The starting design is a nanobody that sits against a DUF427 domain-containing protein, using all three of its CDR loops.

Target sequence: MAIAKWNGVVLAESESVKEIEGNLYFPPESVNKEYLRESDTRSTCPWKGLAHYFDIVVNGEDNNDAAWSYPEPKEAAKEITGHFAFWKGVEVIP

Starting design: QVQLVETGGGLVQPGGSLRLSCTASGFNVRNWSQTWYRQAPGKQRELVAVIHFGGSGTNYTDSVRGRFTISRDNTKNMVYLQMNSLKPEDTAVYYCNVMFLDSWGQGTQVTVSS

Every structure and binding outcome described here is a computational prediction, not a measurement. Residues are numbered sequentially along each chain, not by an antibody scheme.

The binder's CDR1 runs along the target from Lys33 to Glu38, with Trp32 also reaching target Phe54 and Phe84. In CDR2, Phe53 covers target Glu38 through Asp40. In CDR3, Met99 meets target Phe54 and Pro71, while Phe100 meets target Lys33 and Phe84. Each step makes one replacement in the working design, the best so far, and is judged against it.

Q: Binder Asn31 rests against target Arg37 and forms a backbone-to-backbone hydrogen bond with Glu38. What's the verdict on N31W?

A: Favourable: predicted binding improves. Trp31 keeps both contacts and reaches target Val57, and binder Gly26 gains a backbone hydrogen bond with target Glu34. The broad indole ring probably covers arginine and valine better than a small amide can. N31W joins the working design.

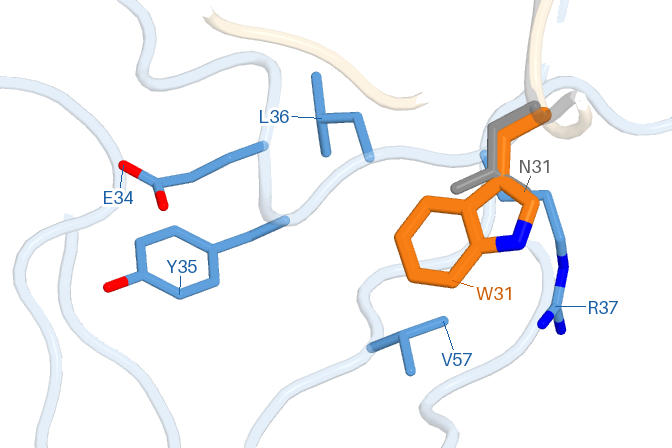
N31W near target Arg37 and Val57, with the old side chain gray, the new one orange and target residues blue. These views use one predicted model apiece and draw its polar contacts as dashes; some don't hold up in repeat predictions, and the text doesn't count them.

Q: Binder Ser33 hydrogen-bonds to target Glu38 through both backbone and side chain. Does S33K reduce affinity?

A: No, predicted affinity seems about steady. Only the backbone bond remains. No salt bridge appears, though a positive charge near the glutamate may offset the loss. Serine stays.

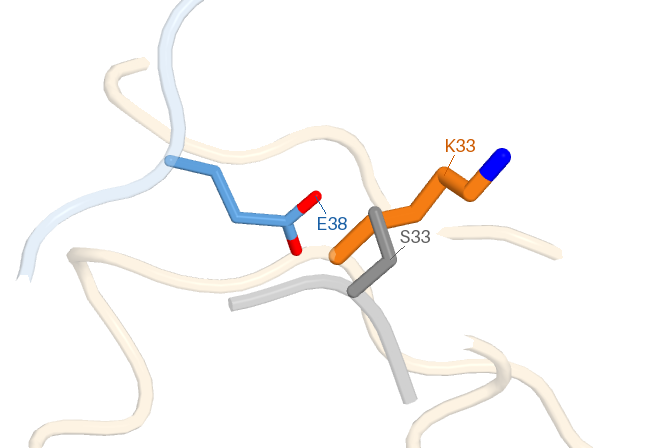
S33K beside target Glu38.

Q: Binder Gly26 shares a backbone hydrogen bond with target Glu34. Were the binder to carry G26V, how would it fare?

A: Worse than the working design, by prediction. Valine only grazes target Lys33 and Glu34, and the bond disappears. Binder Val2 and Phe27 leave Lys33, while Trp32 shifts from Phe84 toward Lys33 and Phe100 gains target His52 and Phe54. The loop may need a backbone shape that glycine adopts more easily.

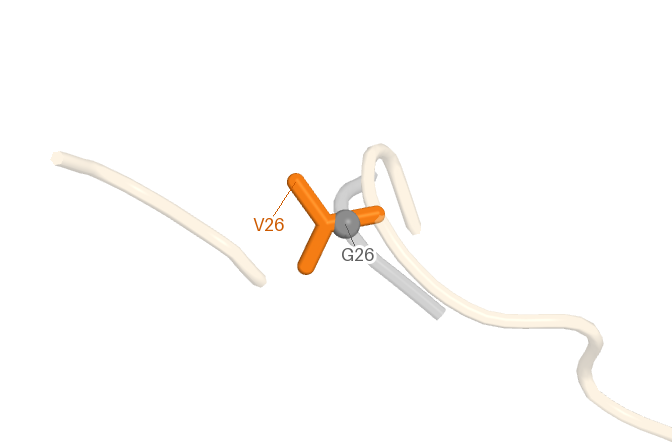
G26V, with no target residue close enough to be drawn.

Q: Would you expect S33L, at the binder serine bonded to target Glu38, to loosen the hold?

A: Yes, the modelled hold loosens. Leucine keeps just the backbone bond, as lysine did, so the lost side-chain bond cannot be the whole explanation. A branched, greasy group may be a poorer neighbour for a carboxylate than flexible, charged lysine.

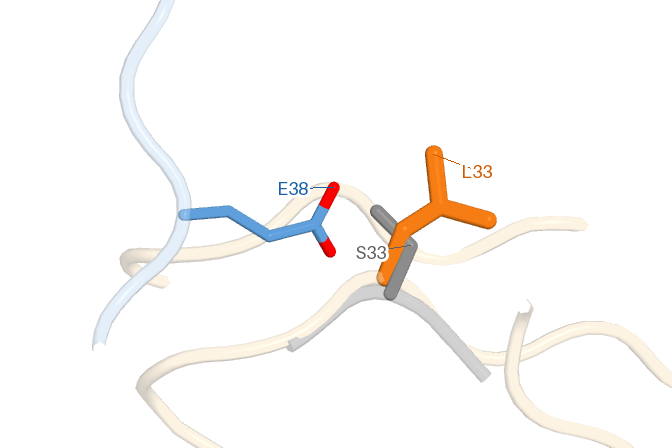
S33L beside target Glu38.

Q: Binder Phe27 lies against target Lys33. Would the F27E variant bind more weakly than the working design, or more strongly?

A: Much more weakly, the prediction says. No reliable bound arrangement emerges, so new contacts cannot be read. Although glutamate could in principle pair with lysine, the ring's fit against the lysine's hydrocarbon stem, or its support of CDR1, seems to matter more.

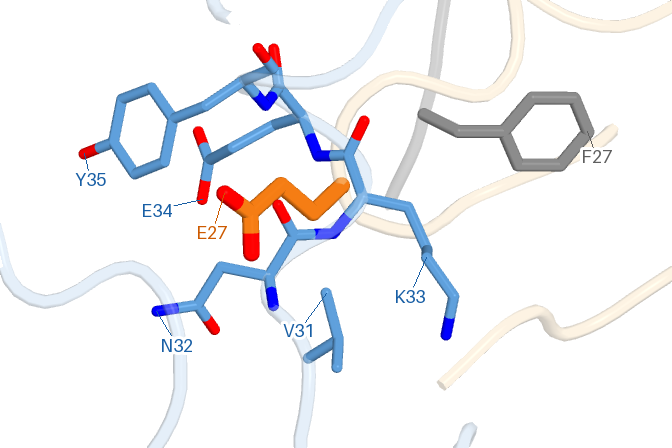
F27E, laid onto the earlier design's pose, near target Lys33 and Glu34.

Q: Binder Phe53 spans target Glu38, Ser39 and Asp40. What's the verdict on F53L?

A: Unfavourable, with weaker predicted binding. Leucine reaches only Glu38, and binder Trp32 loses target Phe84. A flat ring apparently covers this stretch better than a shorter, branched chain.

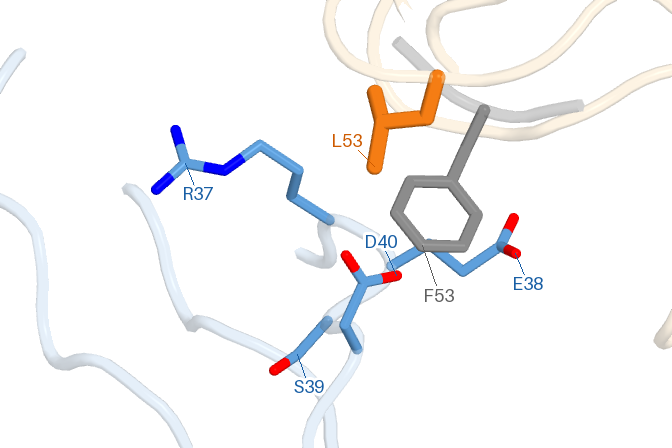
F53L beside target Glu38, Ser39 and Asp40.

Q: Binder Trp31 touches target Arg37 and Val57, with its backbone bonded to Glu38. Does W31L reduce affinity?

A: Yes, predicted affinity falls sharply, and the complex cannot be placed with confidence. Greasiness alone seems insufficient here. Tryptophan outperforms both leucine and asparagine, suggesting that its wide aromatic face is what helps.

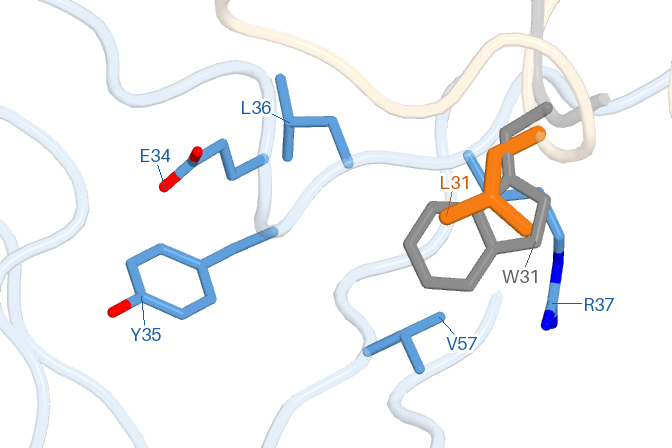
W31L near target Arg37 and Val57.

Q: Binder Met99 contacts target Phe54 and Pro71. With M99S, how would the binder fare against the working design?

A: Far better, by prediction. Ser99 makes no lasting target contact, but binder Phe100 leaves target Lys33 and gains His52 and Phe54, while Trp32 trades Phe84 for Lys33. The smaller residue plausibly frees room for Phe100 among the target's rings. Similar shifts accompanied the weaker G26V, however, so they do not guarantee a gain. M99S is carried forward alongside N31W.

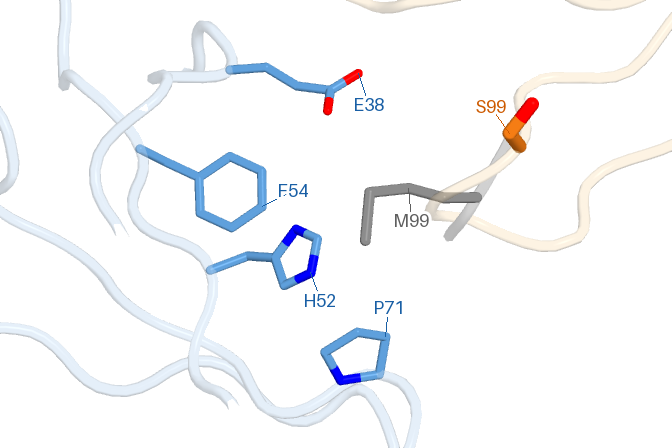
M99S near target His52, Phe54 and Pro71.

Q: Binder Phe100 now nestles among target His52, Phe54, Ser69, Pro71 and Phe84. Would you expect F100Q to loosen the hold?

A: Yes, the computed hold loosens greatly. Glutamine still touches His52 and Phe54, and hydrogen-bonds to His52, but loses the rest. That polar bond appears to be poor payment for leaving a largely nonpolar patch uncovered.

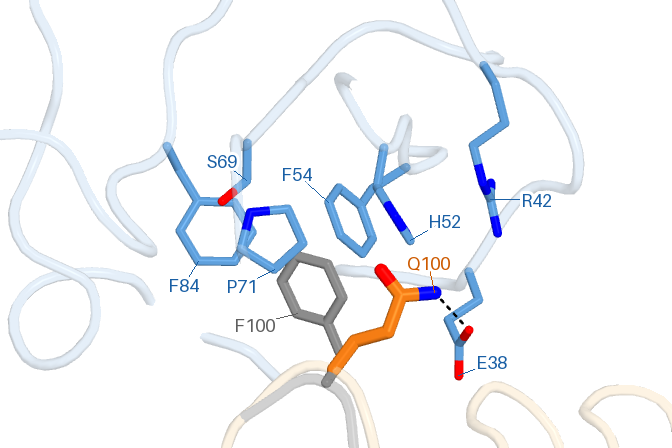
F100Q among target His52, Phe54, Ser69, Pro71 and Phe84.

Q: At that same ring-lined patch, would F100P bind more weakly than the working design, or more strongly?

A: Far more weakly, as modelled. Proline merely brushes target Glu38 and Pro71, and binder Phe27 loses target Lys33. Proline is probably too short to fill the site, and its constrained backbone may also distort CDR3.

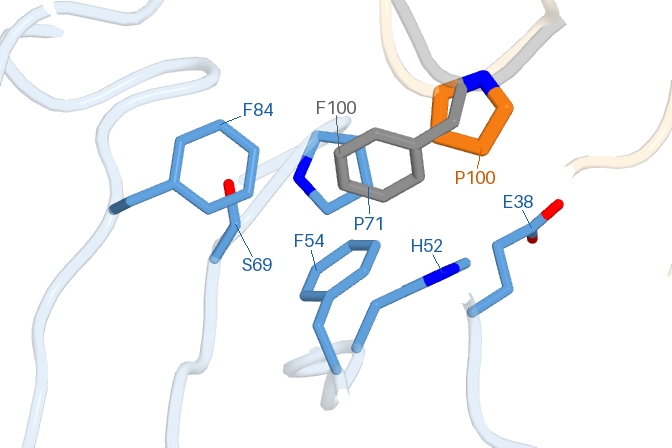
F100P near target Glu38, Phe54 and Pro71.

Q: What's the verdict on F100M, which puts a flexible, nonpolar chain in place of the ring beside target Phe54 and Phe84?

A: Unfavourable: predicted binding weakens, though less than with glutamine or proline. Methionine retains target His52, Phe54 and Pro71 but misses Ser69 and Phe84. Its chemistry likely suits the patch, but it lacks the ring's breadth.

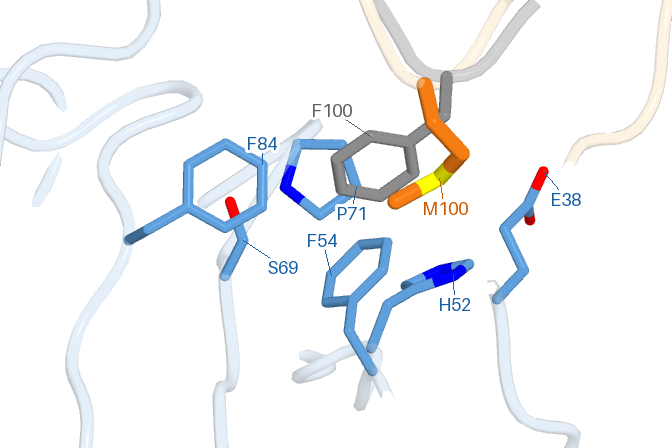
F100M among target His52, Phe54, Ser69, Pro71 and Phe84.

Q: Does F53Y, adding a hydroxyl to the binder ring over target Glu38, Ser39 and Asp40, reduce affinity?

A: Yes, computed affinity decreases. Tyrosine keeps those contacts and adds hydrogen bonds to Asp40 and to the backbone of Ser39 and Asp40, yet binder Phe100 loses target Phe84. The new bonds may not repay the cost of stripping water from these groups, or may pull the binder out of position.

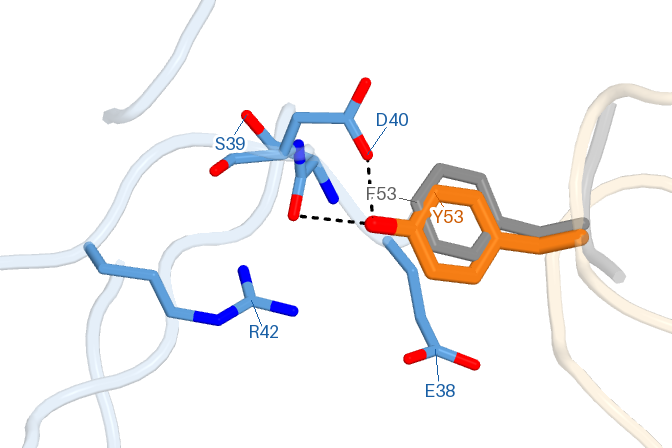
F53Y near target Glu38, Ser39, Asp40 and Arg42.

Q: Were the binder to carry F53G, removing the side chain that covers target Glu38 through Asp40, how would it fare?

A: Far worse than the working design, in the model. Glycine scarcely meets Glu38. Binder Asn28 gains a hydrogen bond to the backbone of target Glu34, and binder Ser33 gains one to Glu38, but these apparently cannot replace the ring's coverage.

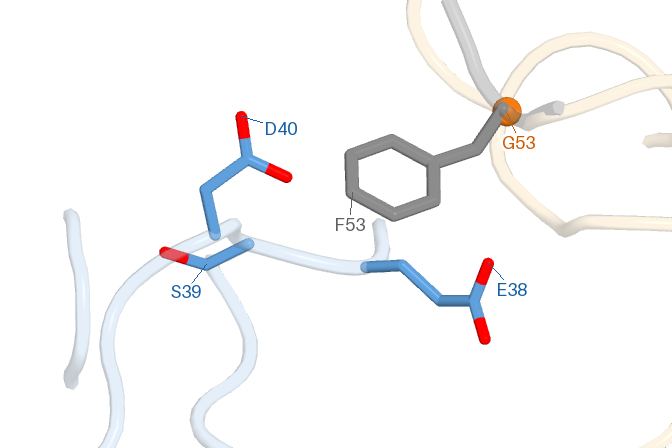
F53G beside target Glu38, Ser39 and Asp40.

Q: Would you expect F27H, changing the binder ring that rests against target Lys33, to loosen the hold?

A: Yes, the predicted hold loosens severely, with no trustworthy placement on the target. Histidine is aromatic but smaller and more polar. Together with the glutamate result, this suggests a need for nonpolar bulk here.

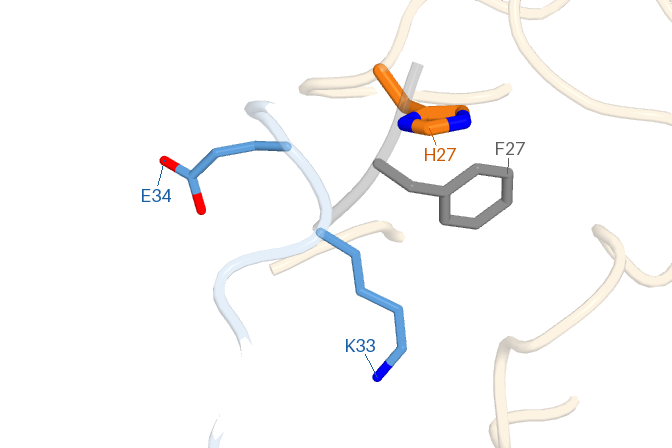
F27H near target Lys33 and Glu34.

Q: Would F53W, enlarging the binder ring over target Glu38, Ser39 and Asp40, bind more weakly or more strongly?

A: Much more weakly, by prediction. Tryptophan touches the same residues, so the contacts do not explain the drop. With smaller and larger replacements all losing, the site may be closely matched to phenylalanine.

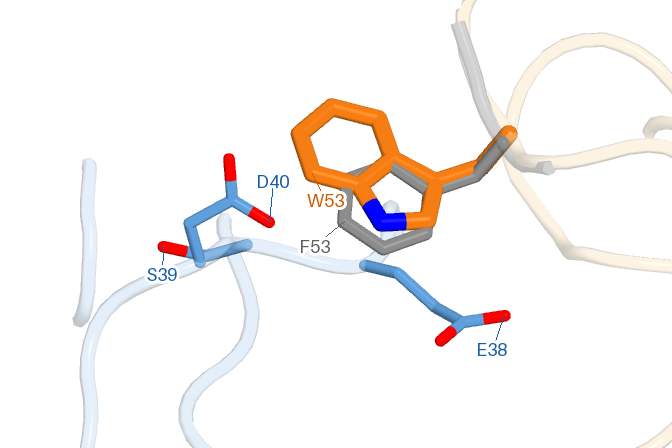
F53W beside target Glu38, Ser39 and Asp40.

Q: Binder Leu101, in CDR3, leans on target Lys33. What's the verdict on L101I?

A: Strongly unfavourable, with much weaker predicted binding. Isoleucine still touches Lys33, and binder Ser99 gains a hydrogen bond to target Glu38, so the contacts offer no clear reason. Branching closer to the backbone might disturb the loop.

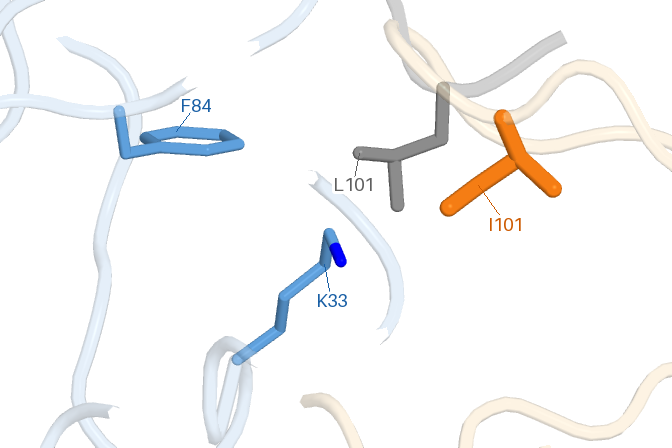
L101I near target Lys33 and Phe84.

The best design overall carries N31W and M99S. It is predicted to bind far better than the start, with a confidently modelled interface.

Final design: QVQLVETGGGLVQPGGSLRLSCTASGFNVRWWSQTWYRQAPGKQRELVAVIHFGGSGTNYTDSVRGRFTISRDNTKNMVYLQMNSLKPEDTAVYYCNVSFLDSWGQGTQVTVSS

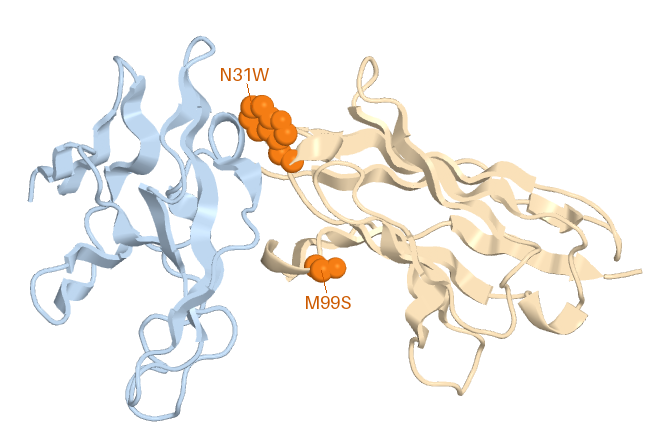
The whole final complex, with the target pale blue, the binder pale orange and the side chains that differ from the start as orange spheres.

The predictions favour a binder that lays aromatic side chains over this target while hydrogen-bonding along its exposed backbone. Binder Trp31 suits target Arg37 and Val57, and Phe53 suits Glu38 through Asp40. Binder Phe100 fills the patch of target His52, Phe54, Ser69, Pro71 and Phe84, apparently helped by a small neighbour, Ser99. Target Lys33 is best met by nonpolar groups, supplied by binder Val2, Phe27, Trp32 and Leu101. Trp32, never varied, also touches target Leu36, Glu38 and Phe54. The backbone of binder Gly26 bonds to target Glu34, and those of Trp31 and Ser33 to Glu38, with lysine tolerated in place of that serine.

The predictions argue against valine at binder position 26, polar residues at 27, leucine at 31 or 33, and giving up phenylalanine at 53 or 100, even for extra hydrogen bonds. They also disfavour isoleucine at 101: on this surface, similar chemistry is no assurance of a similar fit.